Biochemist: A phenylalanine sits beside a cluster of leucines on the strands of our target, the molybdopterin synthase sulfur carrier subunit from Cellulomonas.

The target sequence is: MTTTPSHTTGTPPVTAADVPVTTVRYFAAAAEAAGVDTEQVPVPVGATVGTLLDALAARHGTALQDVAARCALLVDGVLHRNRDEPLGTPSRVDVLPPFAGG

The starting nanobody is: EVQLVESGGGLVKPGGSLRLSCAASGRAISDLSMAWFRQAPGKEREFVSAILRIGLTGYADSVKGRFTISRDNAKNSLYLQMNSLRAEDTAVYYCAATLNADPGFDDDDFDYWGQGTLVTVSS

Computed backbone of the complex, before any changes:
């Protein structure tokens, strides 16, 4: 069996209106690092936990980058821990840093 | 001092439903983040669902769409409605709580624990 990548690798008949947007909420140390509690973030088809976390870190700088390595996500209320997990097209993502103490 | 007492466990056939209750005392549950965990025989305790003091709810992927967490502040109780039960849901279910408003979803994020209630899903 051969897994074939998407034939739509070409760029951009997709406009900003065509990219799904999700509400991202940040909690605890993640909110402090992001400097906001909530925002609207484009989540392209094919995004994973890891790629979203990397994009959020790029958006908010090194403070969030340092925290994001240990964050988990609630994707429409479902806990995702593995960076390779696909996100689908969620309405809401909650960014949860790990337990602060030992 | 927070004390938690679970009830509602029992034997149920696959496809059936149960509602678990966790009566809290010592603090109003509106001051607590609360969760359900479960431990099957010979396995590690695992997260099932939580409702945090800040209002956030979360579910393990394995129970999504089948289990619903809720609370009743007037009865100071947490609930887990379990529908479409499967044999792999067989476990001791534990209620857990913490004063932290936005803990993680690991068992060491929670400070107070009940004794557990057994759920057996079997033909």
């Amino acid at each position: 069996m051969t897994t074939t990548p998407s034939h739509t690798t070409g760029t951009p008949p997709v406009t900003a209106a065509d990219v799904p947007v999700t509400t991202v909420r940040y909690f605890a140390a993640a909110a402090e690092a992001a400097g906001v509690d909530t925002e609207q973030v484009p989540v392209p088809v094919g995004a994973t936990v890891g790629t979203l976390l990397d994009a959020l870190a790029a958006r908010h700088g090194t403070a969030l980058q340092d925290v994001a390595a240990r964050c988990a996500l609630l994707v429409d209320g479902v806990l995702h821990r593995n960076r390779d997990e696909p996100l689908g097209t969620p309405s809401r993502v909650d960014v949860l840093p790990p337990f602060a103490g030992g | 001092e927070v004390q938690l007492v679970e009830s509602g466990g029992g034997l149920v056939k696959p496809g059936g439903s149960l509602r678990l209750s966790c009566a809290a005392s010592g603090r109003a549950i509106s001051d607590l983040s609360m969760a359900w965990f479960r431990q099957a025989p010979g396995k590690e305790r695992e997260f099932v669902s939580a409702i945090l003091r800040i209002g956030l709810t979360g579910y393990a992927d394995s129970v999504k769409g089948r289990f619903t967490i809720s609370r009743d502040n007037a009865k100071n109780s947490l609930y887990l409605q379990m529908n479409s039960l499967r044999a792999e849901d067989t476990a001791v279910y534990y209620c857990a709580a913490t004063l932290n408003a936005d803990p993680g979803f690991d068992d060491d994020d929670f400070d107070y624990w009940g004794q557990g209630t057994l759920v057996t899903v079997s033909s």

How do the two meet?

Structural biologist: All the structures and outcomes I describe come from computer prediction, not measurement. Numbering runs sequentially along each chain, with no antibody scheme.

In the binder's CDR2, I54 and L56 lie against that phenylalanine, target F27, and L56 also reaches target L74, D94 and L96. Binder Y59 forms backbone-to-backbone hydrogen bonds with target G77 and L79. From the framework, F47 meets target L79, while D61 and K64 meet target V78.

In CDR3, D102 hydrogen-bonds to the backbone of target A28. Binder F105 rests on target L74, L79 and L96 and makes a backbone hydrogen bond to target R81, which also forms a salt bridge with binder D106.

Biochemist: Call the best design so far the parent. What happens in the first trial, with G58V in CDR2 and D102E in CDR3?

Structural biologist: The pair is expected to help, and this becomes the parent. Binder G58 only grazes target L74 and G77, whereas valine settles against L74. Binder E102 trades the bond to target A28 for contact with target F27. Meanwhile, binder L56 loses target D94, and binder F105 loses target L74. Valine may fill a gap, but neither replacement can be credited alone.

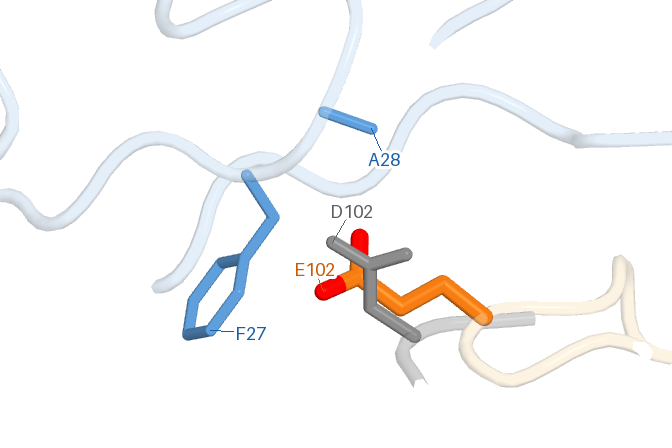
D102E beside target F27 and A28, with the old side chain gray, the new one orange and target residues blue. Each close-up shows one of several predicted models, with close polar atoms joined by dashes; the description keeps to bonds found in a majority of the models.

Biochemist: What does F105V do in CDR3?

Structural biologist: It is expected to hurt badly. The parent's ring covers target L79 and L96, and with valine no reliable binding pose emerges. A short side chain probably cannot span those leucines.

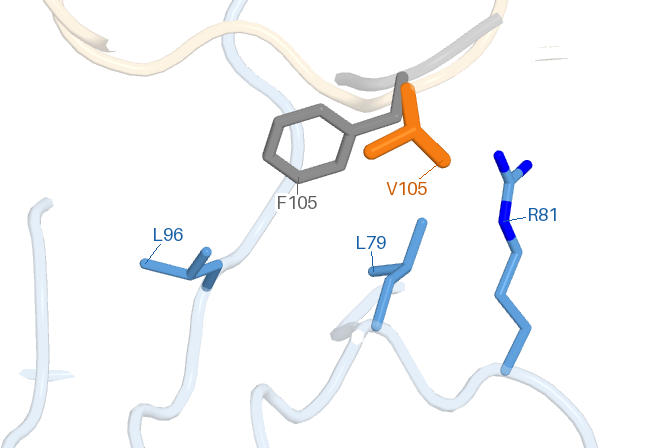
F105V laid onto the parent's pose, with target L79, R81 and L96.

Biochemist: And L56I, in CDR2?

Structural biologist: Little change is expected, so the parent stays. Leucine touches target F27, L74 and L96, while isoleucine keeps only F27. The contacts don't explain why that loss costs so little.

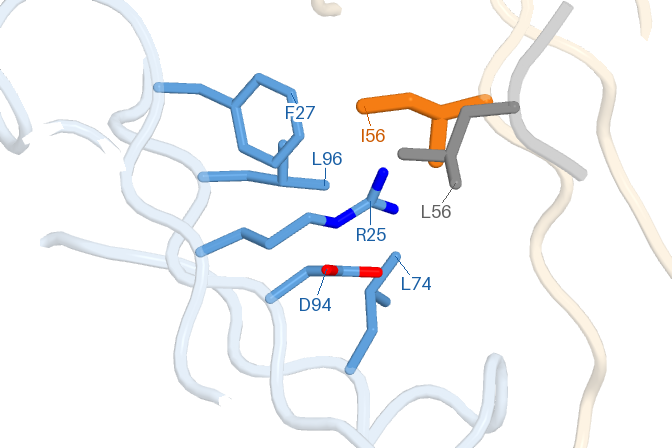
L56I near target F27, L74 and L96.

Biochemist: How does the binder fare with F105D?

Structural biologist: This is expected to hurt severely, and the complex has no dependable pose. Aspartate removes the ring from target L79 and L96 and offers a charge, presumably a poor match for their nonpolar side chains.

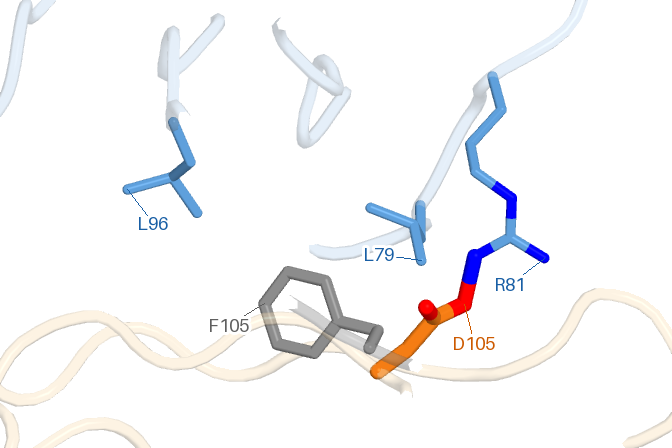
F105D with target L79, R81 and L96.

Biochemist: What about L56Y and V58A together in CDR2?

Structural biologist: Together they are expected to hurt greatly. In the parent, these positions cover target F27, L74 and L96; the variant cannot be placed with confidence. Tyrosine might crowd the site, or alanine leave a hollow, but this trial cannot separate the two.

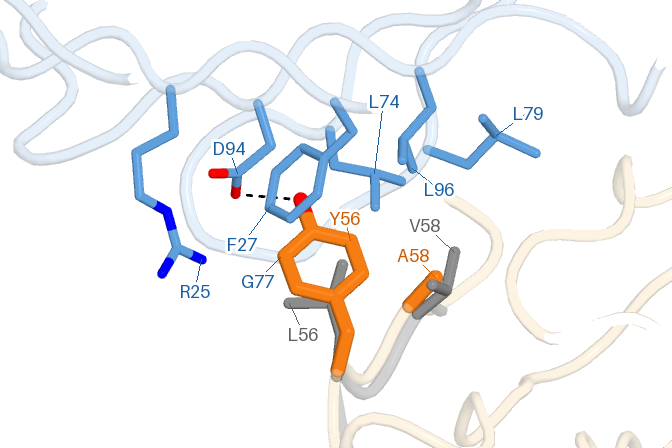
L56Y and V58A near target F27, L74, L79 and L96.

Biochemist: Suppose the binder takes F105L.

Structural biologist: That is also expected to hurt a great deal, leaving no trustworthy pose. Leucine is nonpolar, so greasiness alone seems insufficient against target L79 and L96. I infer that the ring's size and flat shape matter.

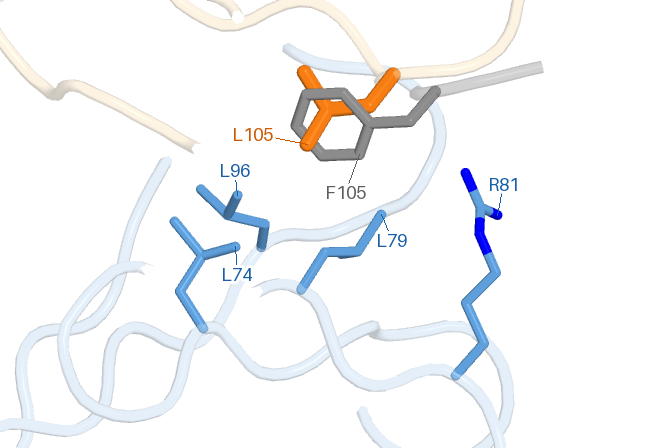
F105L among target L74, L79, R81 and L96.

Biochemist: What comes of V58T in CDR2?

Structural biologist: Threonine is expected to hurt sharply, and the binder's placement becomes uncertain. It has nearly valine's shape but swaps a methyl for a hydroxyl. Against target L74, that hydroxyl may give up water without gaining a hydrogen-bond partner.

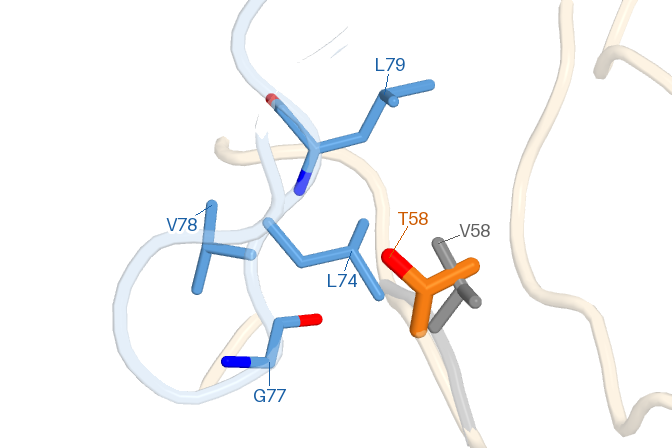
V58T laid onto the parent's pose, with target L74, G77, V78 and L79.

Biochemist: And P103E in CDR3?

Structural biologist: It is expected to make no real difference, and proline stays. Glutamate leans on target F99, which proline only skims. Binder A101 also gains contact with that ring while binder N100 loses it, so the loop seems merely to redistribute its contacts.

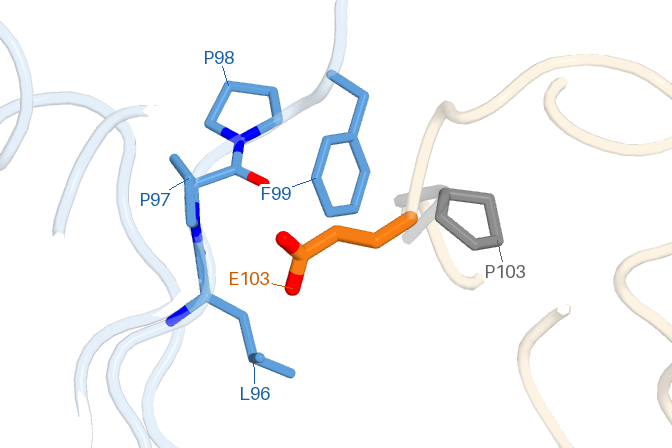
P103E beside target L96, P97, P98 and F99.

Biochemist: How does the binder's V58I compare with the parent?

Structural biologist: It is expected to hurt. Isoleucine keeps valine's contact with target L74 and adds target L79, so the contacts alone don't account for it. Perhaps the extra carbon strains a close fit.

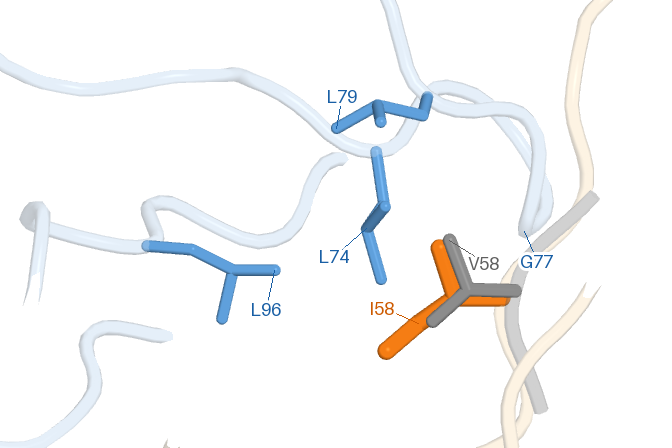
V58I with target L74, G77, L79 and L96.

Biochemist: What about D106Y in CDR3?

Structural biologist: This replacement is expected to hurt. Tyrosine still lies against target R81, but aspartate's salt bridge is gone. A neutral ring apparently serves that positive side chain less well than an opposite charge.

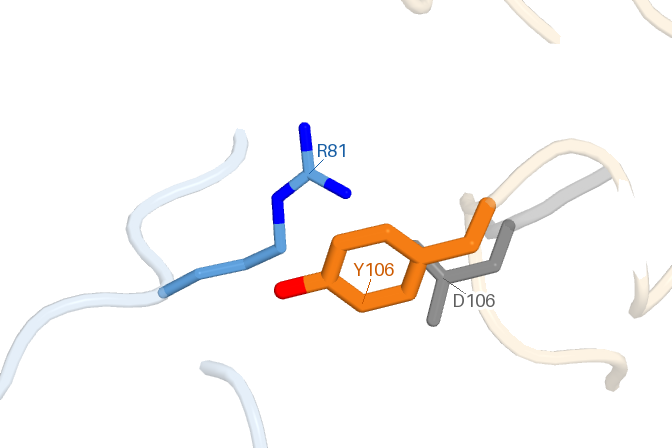
D106Y beside target R81.

Biochemist: Back in CDR2, what does V58M do?

Structural biologist: Methionine is expected to hurt heavily. Valine's contact with target L74 gives way to an unresolved pose. A long, flexible chain may not fit where a compact one sits.

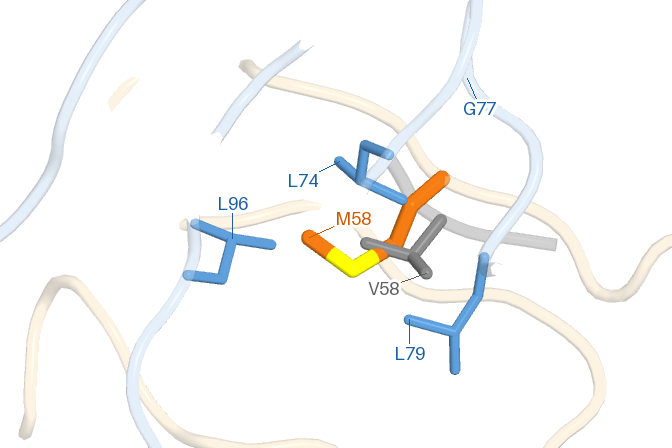
V58M near target L74, G77, L79 and L96.

Biochemist: And E102I in CDR3?

Structural biologist: It is expected to help greatly, and it is carried forward. Glutamate touches only target F27, whereas isoleucine meets target F27, L96 and F99. Those three form a nonpolar patch, which likely suits a hydrocarbon side chain better than a carboxylate.

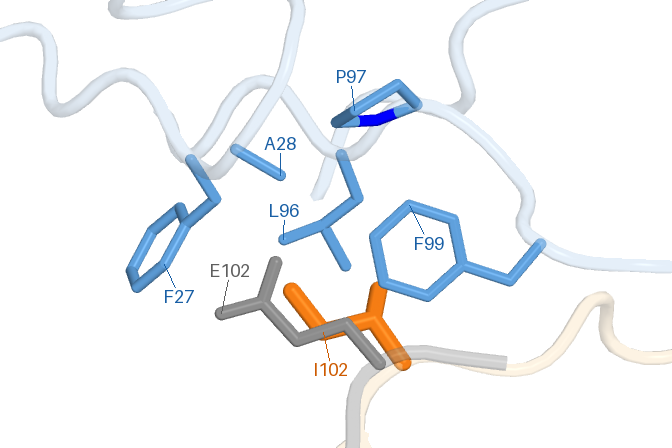
E102I with target F27, L96 and F99.

Biochemist: What happens with V58N and Y59K, both in CDR2?

Structural biologist: The combination is expected to hurt badly, with no credible pose. In the parent, V58 meets target L74, and Y59 pairs its backbone with target G77 and L79. Polar asparagine may suit the leucine poorly. Lysine could in principle keep the backbone bonds, but either replacement could be responsible.

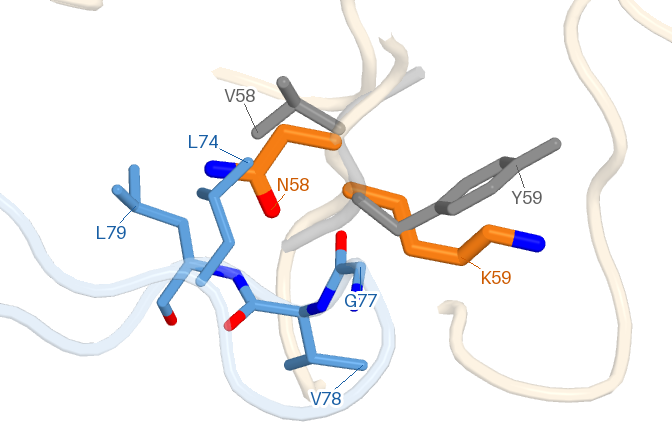
V58N and Y59K laid onto the parent's pose, with target L74, G77, V78 and L79.

Biochemist: What of T57K, in the same loop?

Structural biologist: It is expected neither to help nor to hurt, so threonine remains. Both residues only brush target L74 and G77, which suggests this side chain has little part in the interface.

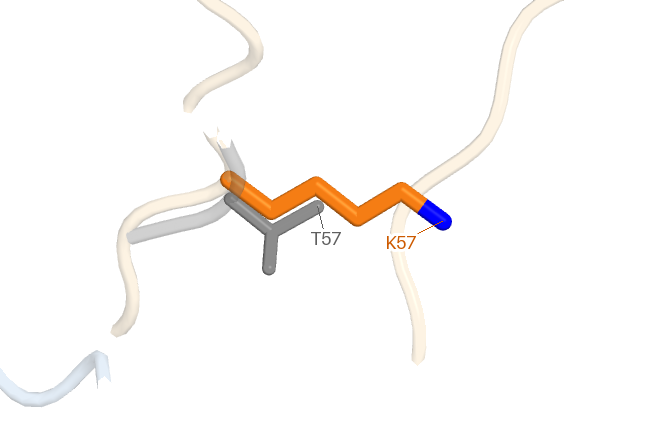
T57K, with no target residue close enough to be drawn.

Biochemist: How does I102Y fare in CDR3?

Structural biologist: Tyrosine is expected to help, giving a new parent. It keeps target F27 and L96, gives up target F99, and gains target A28 and P97. Binder L56 also loses touch with target L96. The broad ring may cover this patch more fully, and aromatic rings often sit well against proline.

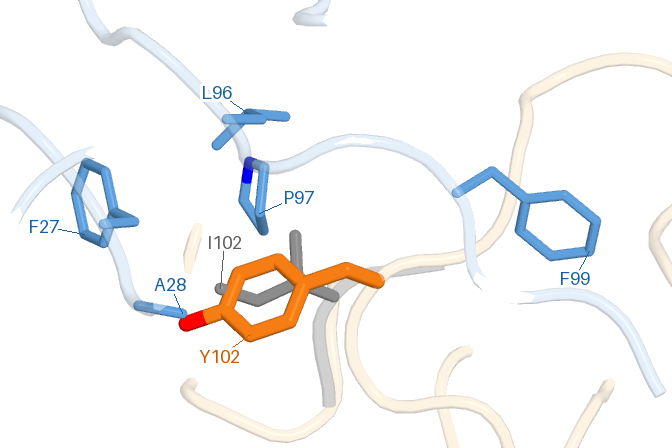
I102Y among target F27, A28, L96, P97 and F99.

Biochemist: What does L56F do in CDR2?

Structural biologist: It is expected to hurt severely. Leucine lies against target F27 and L74, but phenylalanine yields no reliable arrangement. Since isoleucine is tolerated, the ring is probably too bulky or rigid here.

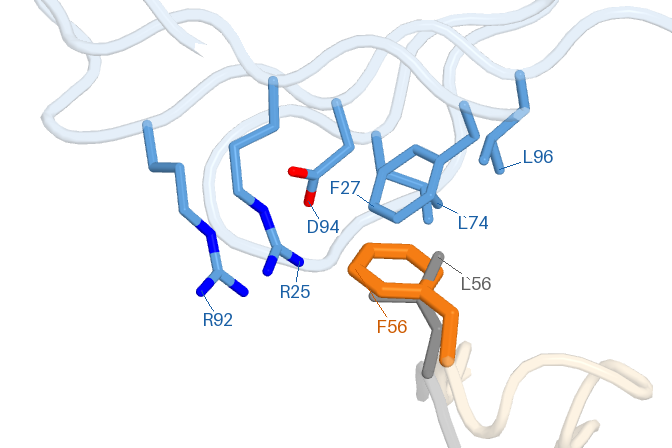
L56F near target F27, L74, D94 and L96.

Biochemist: And N100G in CDR3?

Structural biologist: No appreciable change is expected, and the parent stands. Asparagine rests on target F99, while glycine makes no lasting contact with the target. That interaction appears dispensable.

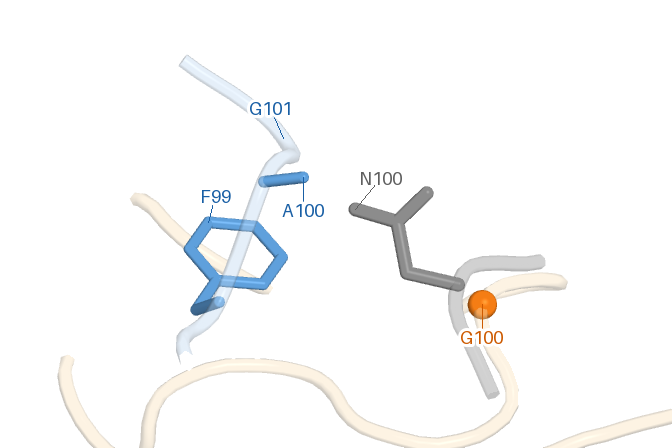
N100G beside target F99, A100 and G101.

Biochemist: What about the binder's Y102L?

Structural biologist: Leucine is expected to hurt. It touches only target F99, losing tyrosine's contacts with target F27, A28, L96 and P97. Isoleucine reaches F27 and L96 at the same size, so shape seems to matter along with nonpolar character.

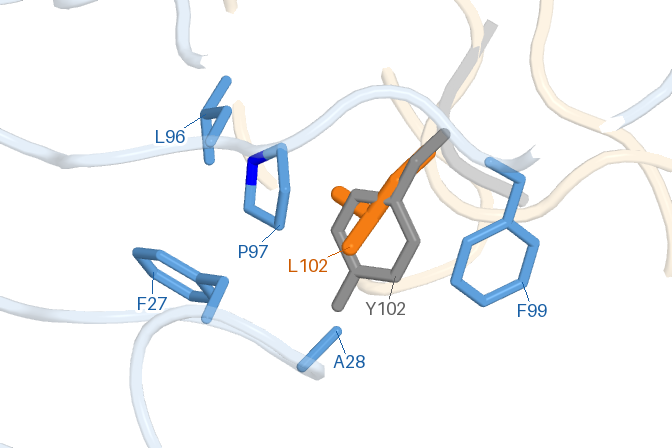
Y102L with target F27, A28, L96, P97 and F99.

Biochemist: Which design comes out best overall?

Structural biologist: The one carrying G58V and D102Y, with position 102 passing through glutamate and isoleucine. Together these replacements are expected to help greatly relative to the start, and the interface is modelled with confidence.

Its sequence is: EVQLVESGGGLVKPGGSLRLSCAASGRAISDLSMAWFRQAPGKEREFVSAILRIGLTVYADSVKGRFTISRDNAKNSLYLQMNSLRAEDTAVYYCAATLNAYPGFDDDDFDYWGQGTLVTVSS

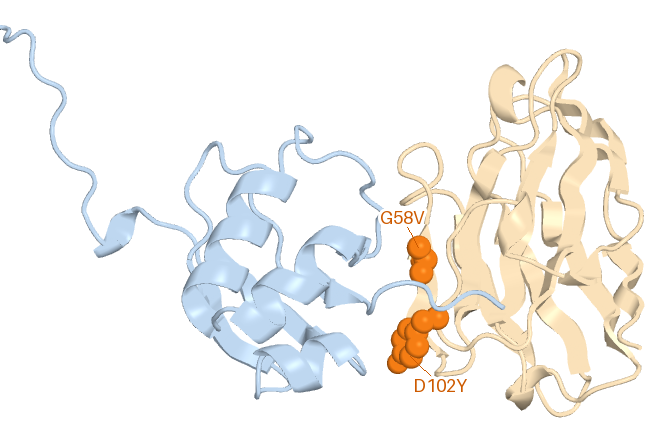
The whole final complex, with the target pale blue, the binder pale orange and the side chains that differ from the start as orange spheres.

Biochemist: So what does this target want from a binder?

Structural biologist: The predictions favor closely fitted, largely nonpolar side chains over target F27, L74, L79 and L96. In CDR3, that means phenylalanine at 105 and tyrosine at 102, where isoleucine also does much better than glutamate. Aspartate is favored at 106, opposite target R81. In CDR2, they favor leucine or isoleucine at 56 and compact valine at 58, beside the backbone pairing of binder Y59. Binder positions 57, 100 and 103 tolerate the replacements tried.

They disfavor phenylalanine at binder position 56, polar or longer side chains at 58, leucine in place of tyrosine at 102, smaller or charged residues at 105, and loss of the charge at 106. Fit appears to count for more than simply adding contacts.